Editing a nanobody against an AraC/XylS-type helix-turn-helix protein

A phenylalanine on one of the target's helices marks this site, which also includes a histidine, several arginines and a loop carrying a second phenylalanine. The target is an HTH araC/xylS-type domain-containing protein from Alphaproteobacteria, possibly just one domain of it, and the binder is a 119-residue nanobody. All structures and binding outcomes here are computed predictions of the interface, with no experiment behind them.

Target sequence: MRRVLAYIEEHLADDIAVADLANVACLSIFHFTRAFAATMGVPPHRYVSQRRLENAKAMIAAGRASLSEIALDCQFSSQSSFTRAFRRAVGMTPAEYRETLR

Starting nanobody: QVQLVESGGGLVQPGGSLRLSCAASGSVSSISLMGWYRQAPGEQRESVASMTSSGSTDYADSVKGRFTISRDNAKNTVALQMNSLKPEDTAVYYCHAILQDGGLFDEYWGQGTQVTVSS

Modelled complex:
Amino acid sequence: MRRVLAYIEEHLADDIAVADLANVACLSIFHFTRAFAATMGVPPHRYVSQRRLENAKAMIAAGRASLSEIALDCQFSSQSSFTRAFRRAVGMTPAEYRETLR
Amino acid sequence: QVQLVESGGGLVQPGGSLRLSCAASGSVSSISLMGWYRQAPGEQRESVASMTSSGSTDYADSVKGRFTISRDNAKNTVALQMNSLKPEDTAVYYCHAILQDGGLFDEYWGQGTQVTVSS
């Protein structure tokens, strides 16, 4: 499991397929998904989403990157699609989240 | 919203065949993985078959060689061909999908369709 977590951290800004994570673990997708959830408390796809959201929040807090740059880092093709997904997951837009930190 | 709709369940004799189908509808984003789980009475839901967006498949050991998953990405559908059915395959079969919206993933389940294998 340590190799899988390292792979996720190294590729947060890249595309991540569940099959790739399973291959890193040398397990089938079903065995990997069950083992990952048993170890981490959440399925692999949810873990990746959580890590990407945490990273996005940290980048917003640091204030050095634009929202469009953060969107690209989170694998979104546009700031608008990122804003919609962020609001759905966090309960507010990235811009609103930024204002809570001032 | 995304909805998964299963069809094709029913009653069949041992050794028979059934074909399940599942269609994703609504605001369907990129499909990362689609597949099938099943749950027999008094048991935990177990994985049956899955297919990734790249076409990689996985099967539970108990169904390998008998079940085949196939997919039509243009129609956002997945099918499960179930051959040589056994009484042990009796369960409610659930369609499962992981969709990707940019870098974030969402998980969806169907309502389930009953498959009964009995003489």

In the starting model, the nanobody's framework residue S47 and CDR2 residues S50 and D58 gather around target F30. CDR3 covers a second patch, which includes target H45, S49, R52, F76 and R88. Each round edits the working design, meaning the best nanobody so far, and is judged against it.

Round 1 combines I98R/G102W in CDR3, and computed binding goes down sharply. Beforehand, I98 rests against target H45, and G102 grazes the target's C74, Q75 and F76. The variant cannot be placed reliably, so its contacts are unknown. A long, positive side chain may suit H45 poorly, or tryptophan may be too large for the glycine's spot, but the two effects cannot be separated. Both edits are dropped.

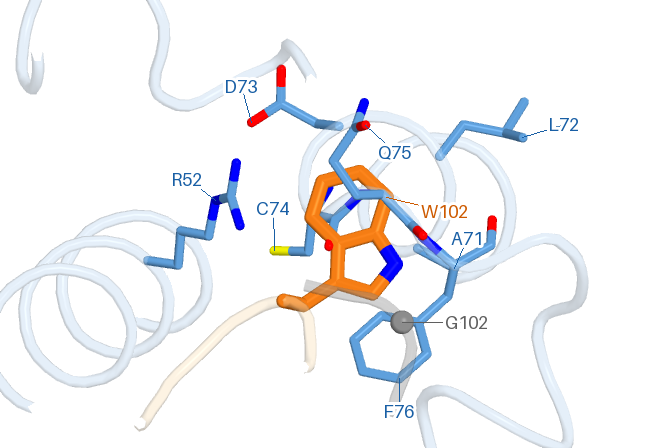
G102W laid onto the earlier pose near target R52 and A71 through F76, with the old side chain gray, the new one orange and target residues blue. The close-ups each come from a single predicted structure, whose polar contacts are dashed; the text counts only contacts that most of the models share.

Round 2 tries I98T, which ranks far lower. No dependable binding mode emerges. Threonine is branched like isoleucine but smaller and polar, which suggests that the contact with target H45 needs more hydrocarbon surface than it offers. I98 stays.

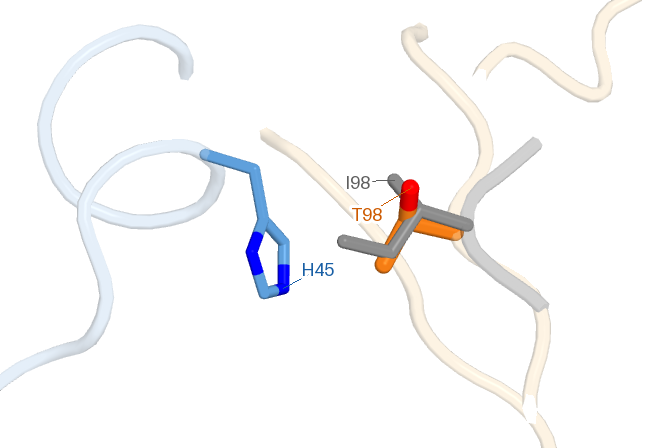
I98T beside target H45, with the variant superimposed on the earlier pose.

Round 3 makes S50G in CDR2 and is predicted to improve binding. Serine lies against target F30, whereas glycine only brushes it, so the contacts alone do not explain the gain. Removing a polar side chain may let the ring settle more comfortably among its other neighbors. G50 enters the working design.

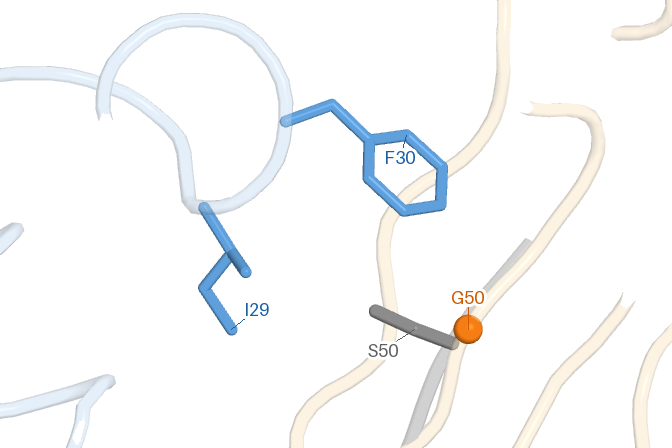
S50G next to target I29 and F30.

Round 4 puts G103P into CDR3, and the modelled interaction gets weaker. The glycine backbone hydrogen-bonds to target R52 and to the backbone of target C74. Proline keeps the first bond and adds packing against target R52, Q75 and F76, but the C74 bond disappears, plausibly because proline has no backbone NH. The binder also loses a hydrogen bond from Q100 to target D15 and a salt bridge from D101 to target R88. The packing apparently fails to repay those losses, and the edit is set aside.

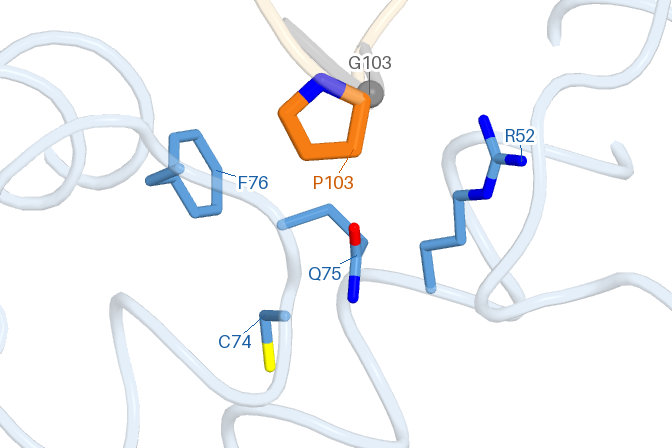
G103P among target R52, C74, Q75 and F76.

Round 5, G50S/F105V, is predicted to impair binding severely. In the working design, the CDR3 ring of F105 lies against target H45 and V48 while its backbone hydrogen-bonds to target S49. The variant has no trustworthy placement. Valine may be too short to fill that space, though the return of serine also undoes the gain at position 50. Neither edit is kept.

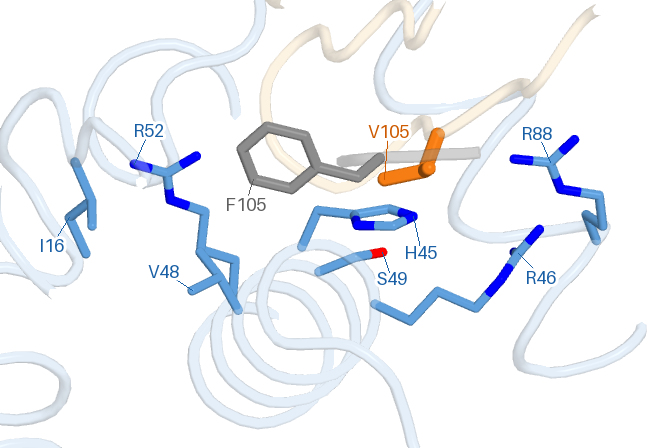
F105V with target residues including H45, V48 and S49.

Round 6 introduces D58L, and computed binding goes down steeply. This CDR2 aspartate hydrogen-bonds to target S28 and the backbone of target I29 and F30, and also packs against F30. With leucine, the model finds no convincing pose. Those target residues lie at the start of a helix, where backbone NH groups typically need an acceptor. Aspartate probably caps that helix, which leucine cannot do, and it stays.

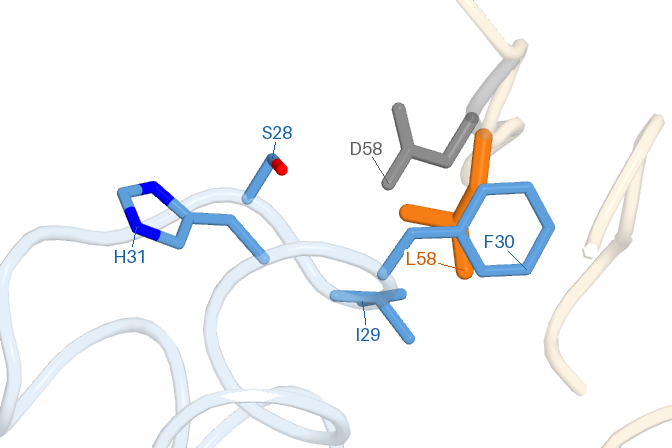
D58L overlaid on the earlier pose, with target S28, I29, F30 and H31.

Round 7 tests D101G in CDR3, and the design ranks much lower. The salt bridge to target R88 is gone, leaving only a faint touch on target F76. Binder L104 also loses contact with target L53. That second loss suggests that a flexible glycine lets the loop shift, so the cost may extend beyond the missing charge. D101 is retained.

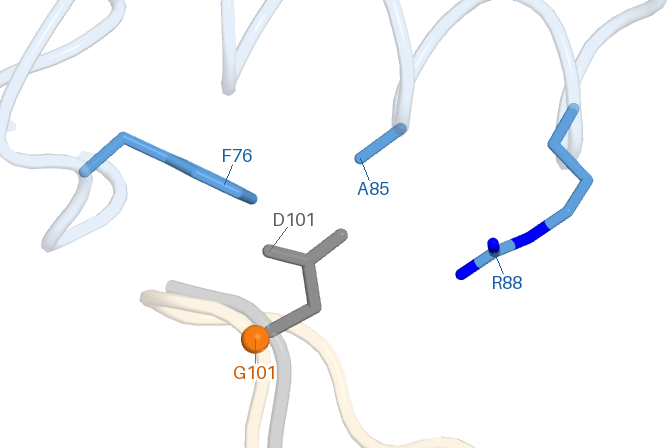
D101G near target F76, A85 and R88.

Round 8 pairs D58N/L104D and is predicted to diminish binding greatly. L104, in CDR3, normally nestles among target S49, L53, F76 and A85, a mostly nonpolar pocket where burying a carboxylate should be costly. Asparagine at 58 meanwhile removes the charge and swaps an acceptor oxygen for a donor group. The variant gives no reliable complex, and either edit could be responsible. Both are discarded.

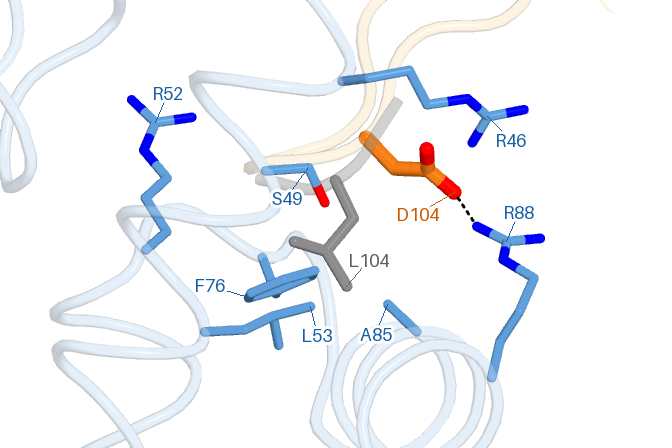
L104D with target residues including S49, L53, F76 and A85.

Round 9 changes neighboring glycines with G102N/G103I, and the modelled interaction gets much weaker. N102 now leans on target F76, while I103 keeps the backbone bond to target R52 and packs against R52, C74, Q75 and F76. As in round 4, however, the backbone bond to target C74 is lost, along with the links from Q100 to target D15 and D101 to target R88. The added bulk may reshape the loop at the expense of its polar contacts. The working design is unchanged.

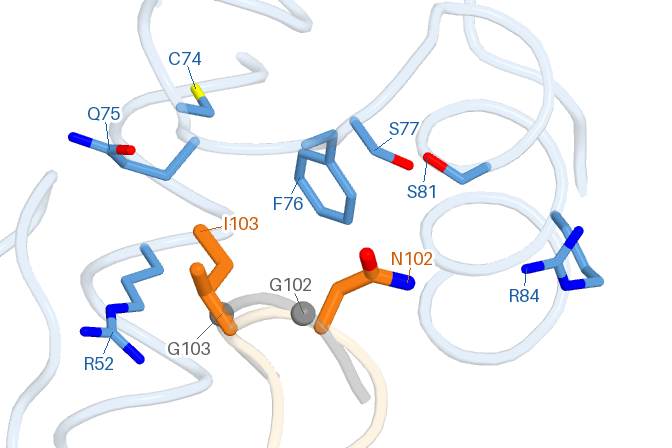
G102N/G103I with target residues including R52, C74, Q75 and F76.

Round 10 makes F105Y, which ranks lower. Tyrosine preserves the contacts with target H45, V48 and S49 and adds a hydrogen bond to the backbone of target I16, so the contacts do not account for the decline. Perhaps stripping water from the hydroxyl costs more than the bond returns. Phenylalanine stays.

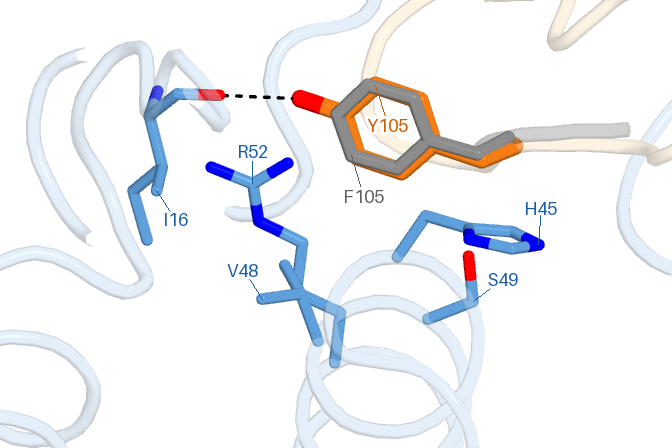
F105Y among target I16, H45, V48, S49 and R52.

Round 11 combines G103P/D106W and is predicted to boost binding. Position 106 in CDR3 trades its salt bridge with target R88 for packing against target A85, R88 and A89. Proline keeps the backbone bond to target R52 and touches Q75 and F76, and binder Y108 gains a hydrogen bond to target R88. The bond to target C74 and the Q100 and D101 links are lost again, as is the contact between L104 and target A85.

This variant differs from that of round 4 only by D106W, so tryptophan earns the credit when proline is present. Its broad ring probably suits the two alanines and the long arginine side chain. Whether proline helps alongside it is untested, but both edits are carried forward.

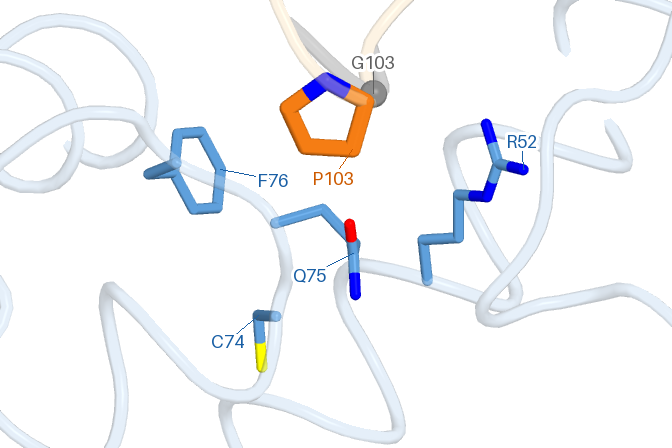
G103P beside target R52, C74, Q75 and F76.

Round 12 applies D58L/W106D, and computed binding goes down by a wide margin. No credible pose remains. Leucine cannot make the aspartate's hydrogen bonds around target S28, and the reversion removes the ring covering target R88 and A89. Earlier rounds argue against each change, although their shares here are unknown. Neither is adopted.

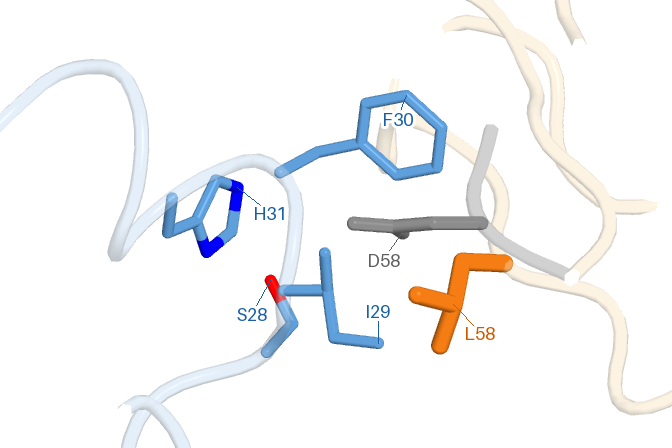
D58L near target S28, I29, F30 and H31.

Round 13 tries F105I, and the modelled interaction gets far weaker. This single edit leaves the nanobody without a dependable placement. Isoleucine is also hydrophobic, so the surface at target H45 and V48 seems to need the reach and flat shape of a ring. F105 remains.

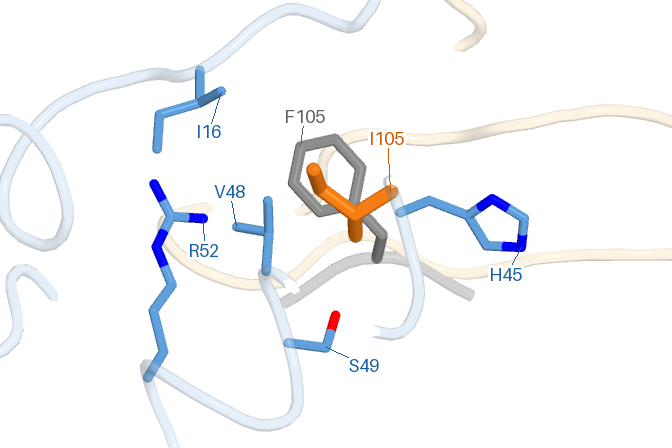
F105I with target I16, H45, V48, S49 and R52.

Round 14 brings L99I/E107D into CDR3, and the design ranks higher. Position 99 has no consistent target contact before or after. E107 by this stage forms a salt bridge with target R46, and aspartate keeps it while adding a hydrogen bond and packing with target H45. The shorter acid may be better placed to reach both, though I99 could contribute through loop shape. Both join the working design.

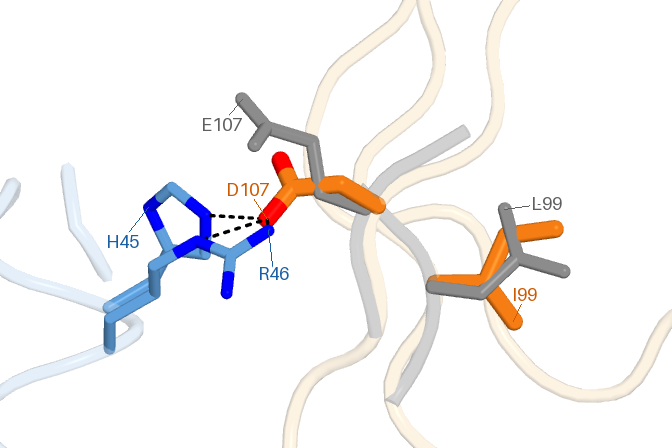
L99I/E107D with target H45 and R46.

Round 15 reverses a charge with D107R and is predicted to impair binding heavily. The complex can no longer be modelled with confidence. Where aspartate engages target H45 and R46, arginine would put a longer, positive side chain beside another arginine, making repulsion and crowding likely causes. D107 is kept.

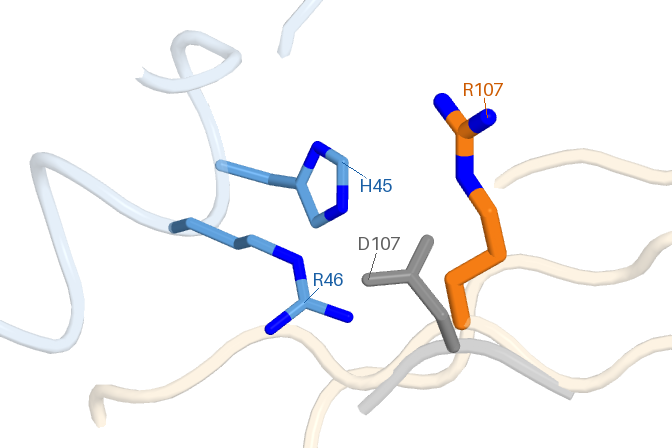
D107R placed on the earlier pose beside target H45 and R46.

Round 16 edits CDR1 and CDR2 with L33K/Y59F, and the result ranks far lower. L33 only skims target I29, and Y59 only skims target F30, yet the variant has no reliable pose. Such light contacts do not explain so large a drop. The new charge or the missing hydroxyl might disturb the nanobody's own loops. Both edits are left behind.

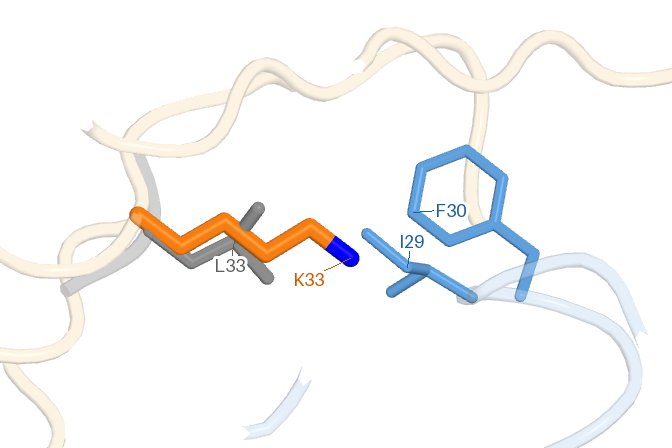
L33K superimposed on the earlier pose near target I29 and F30.

Round 17 makes L104S, and computed binding goes down markedly. Leucine fits against target S49, L53 and F76, while serine scarcely reaches S49. Binder P103 also shifts its packing from target Q75 to R52. A small polar residue appears to leave the pocket unfilled, a reading consistent with round 8. Leucine stays.

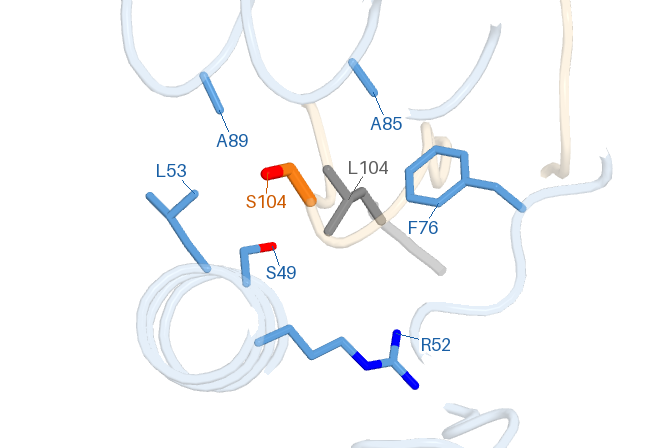
L104S among target S49, R52, L53, F76, A85 and A89.

Round 18 combines Y59L/F105I and is predicted to diminish binding drastically. It replaces one ring that grazes target F30 and another seated on target H45 and V48, and no convincing complex results. F105I alone had a similar effect in round 13, so this says little about leucine at 59. Neither edit is taken up.

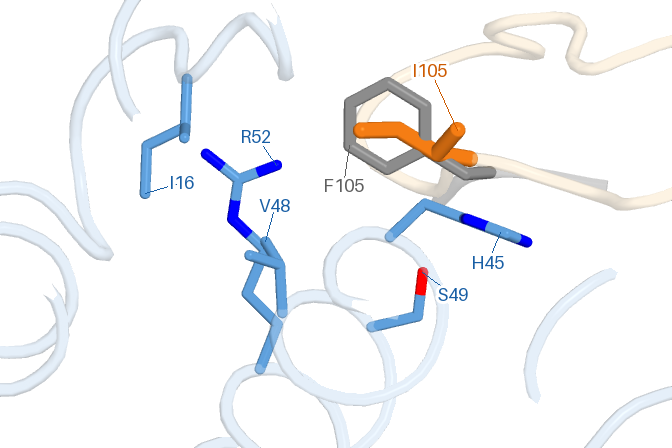
F105I near target I16, H45, V48, S49 and R52.

The best design overall is the one from round 14, carrying S50G/L99I/G103P/D106W/E107D. It ranks far higher than the starting nanobody, and its interface is predicted with confidence.

Final nanobody: QVQLVESGGGLVQPGGSLRLSCAASGSVSSISLMGWYRQAPGEQRESVAGMTSSGSTDYADSVKGRFTISRDNAKNTVALQMNSLKPEDTAVYYCHAIIQDGPLFWDYWGQGTQVTVSS

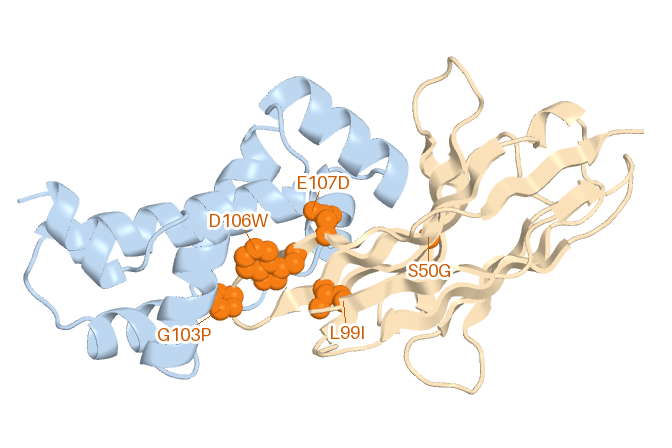
The whole final complex, with the target pale blue, the binder pale orange and side chains that differ from the start as orange spheres.

Around target F30, the predictions favor an aspartate at binder position 58 to hydrogen-bond with the start of the helix, and glycine over serine at 50. In CDR3 they favor a nonpolar core: isoleucine at 98 against target H45, leucine at 104 against target L53 and F76, and phenylalanine at 105 against target H45 and V48. Beside that core they favor tryptophan at 106 over target R88 and A89, tested with proline at 103, and aspartate at 107 facing target H45 and R46, tested with isoleucine at 99.

The predictions argue against leucine at 58, small polar residues at 98 or 104, glycine at 101, branched aliphatic residues or tyrosine at 105, and a positive charge at 107. Added bulk at 102 and 103 also calls for caution, since the extra packing modelled there comes with lost hydrogen bonds and a lost salt bridge.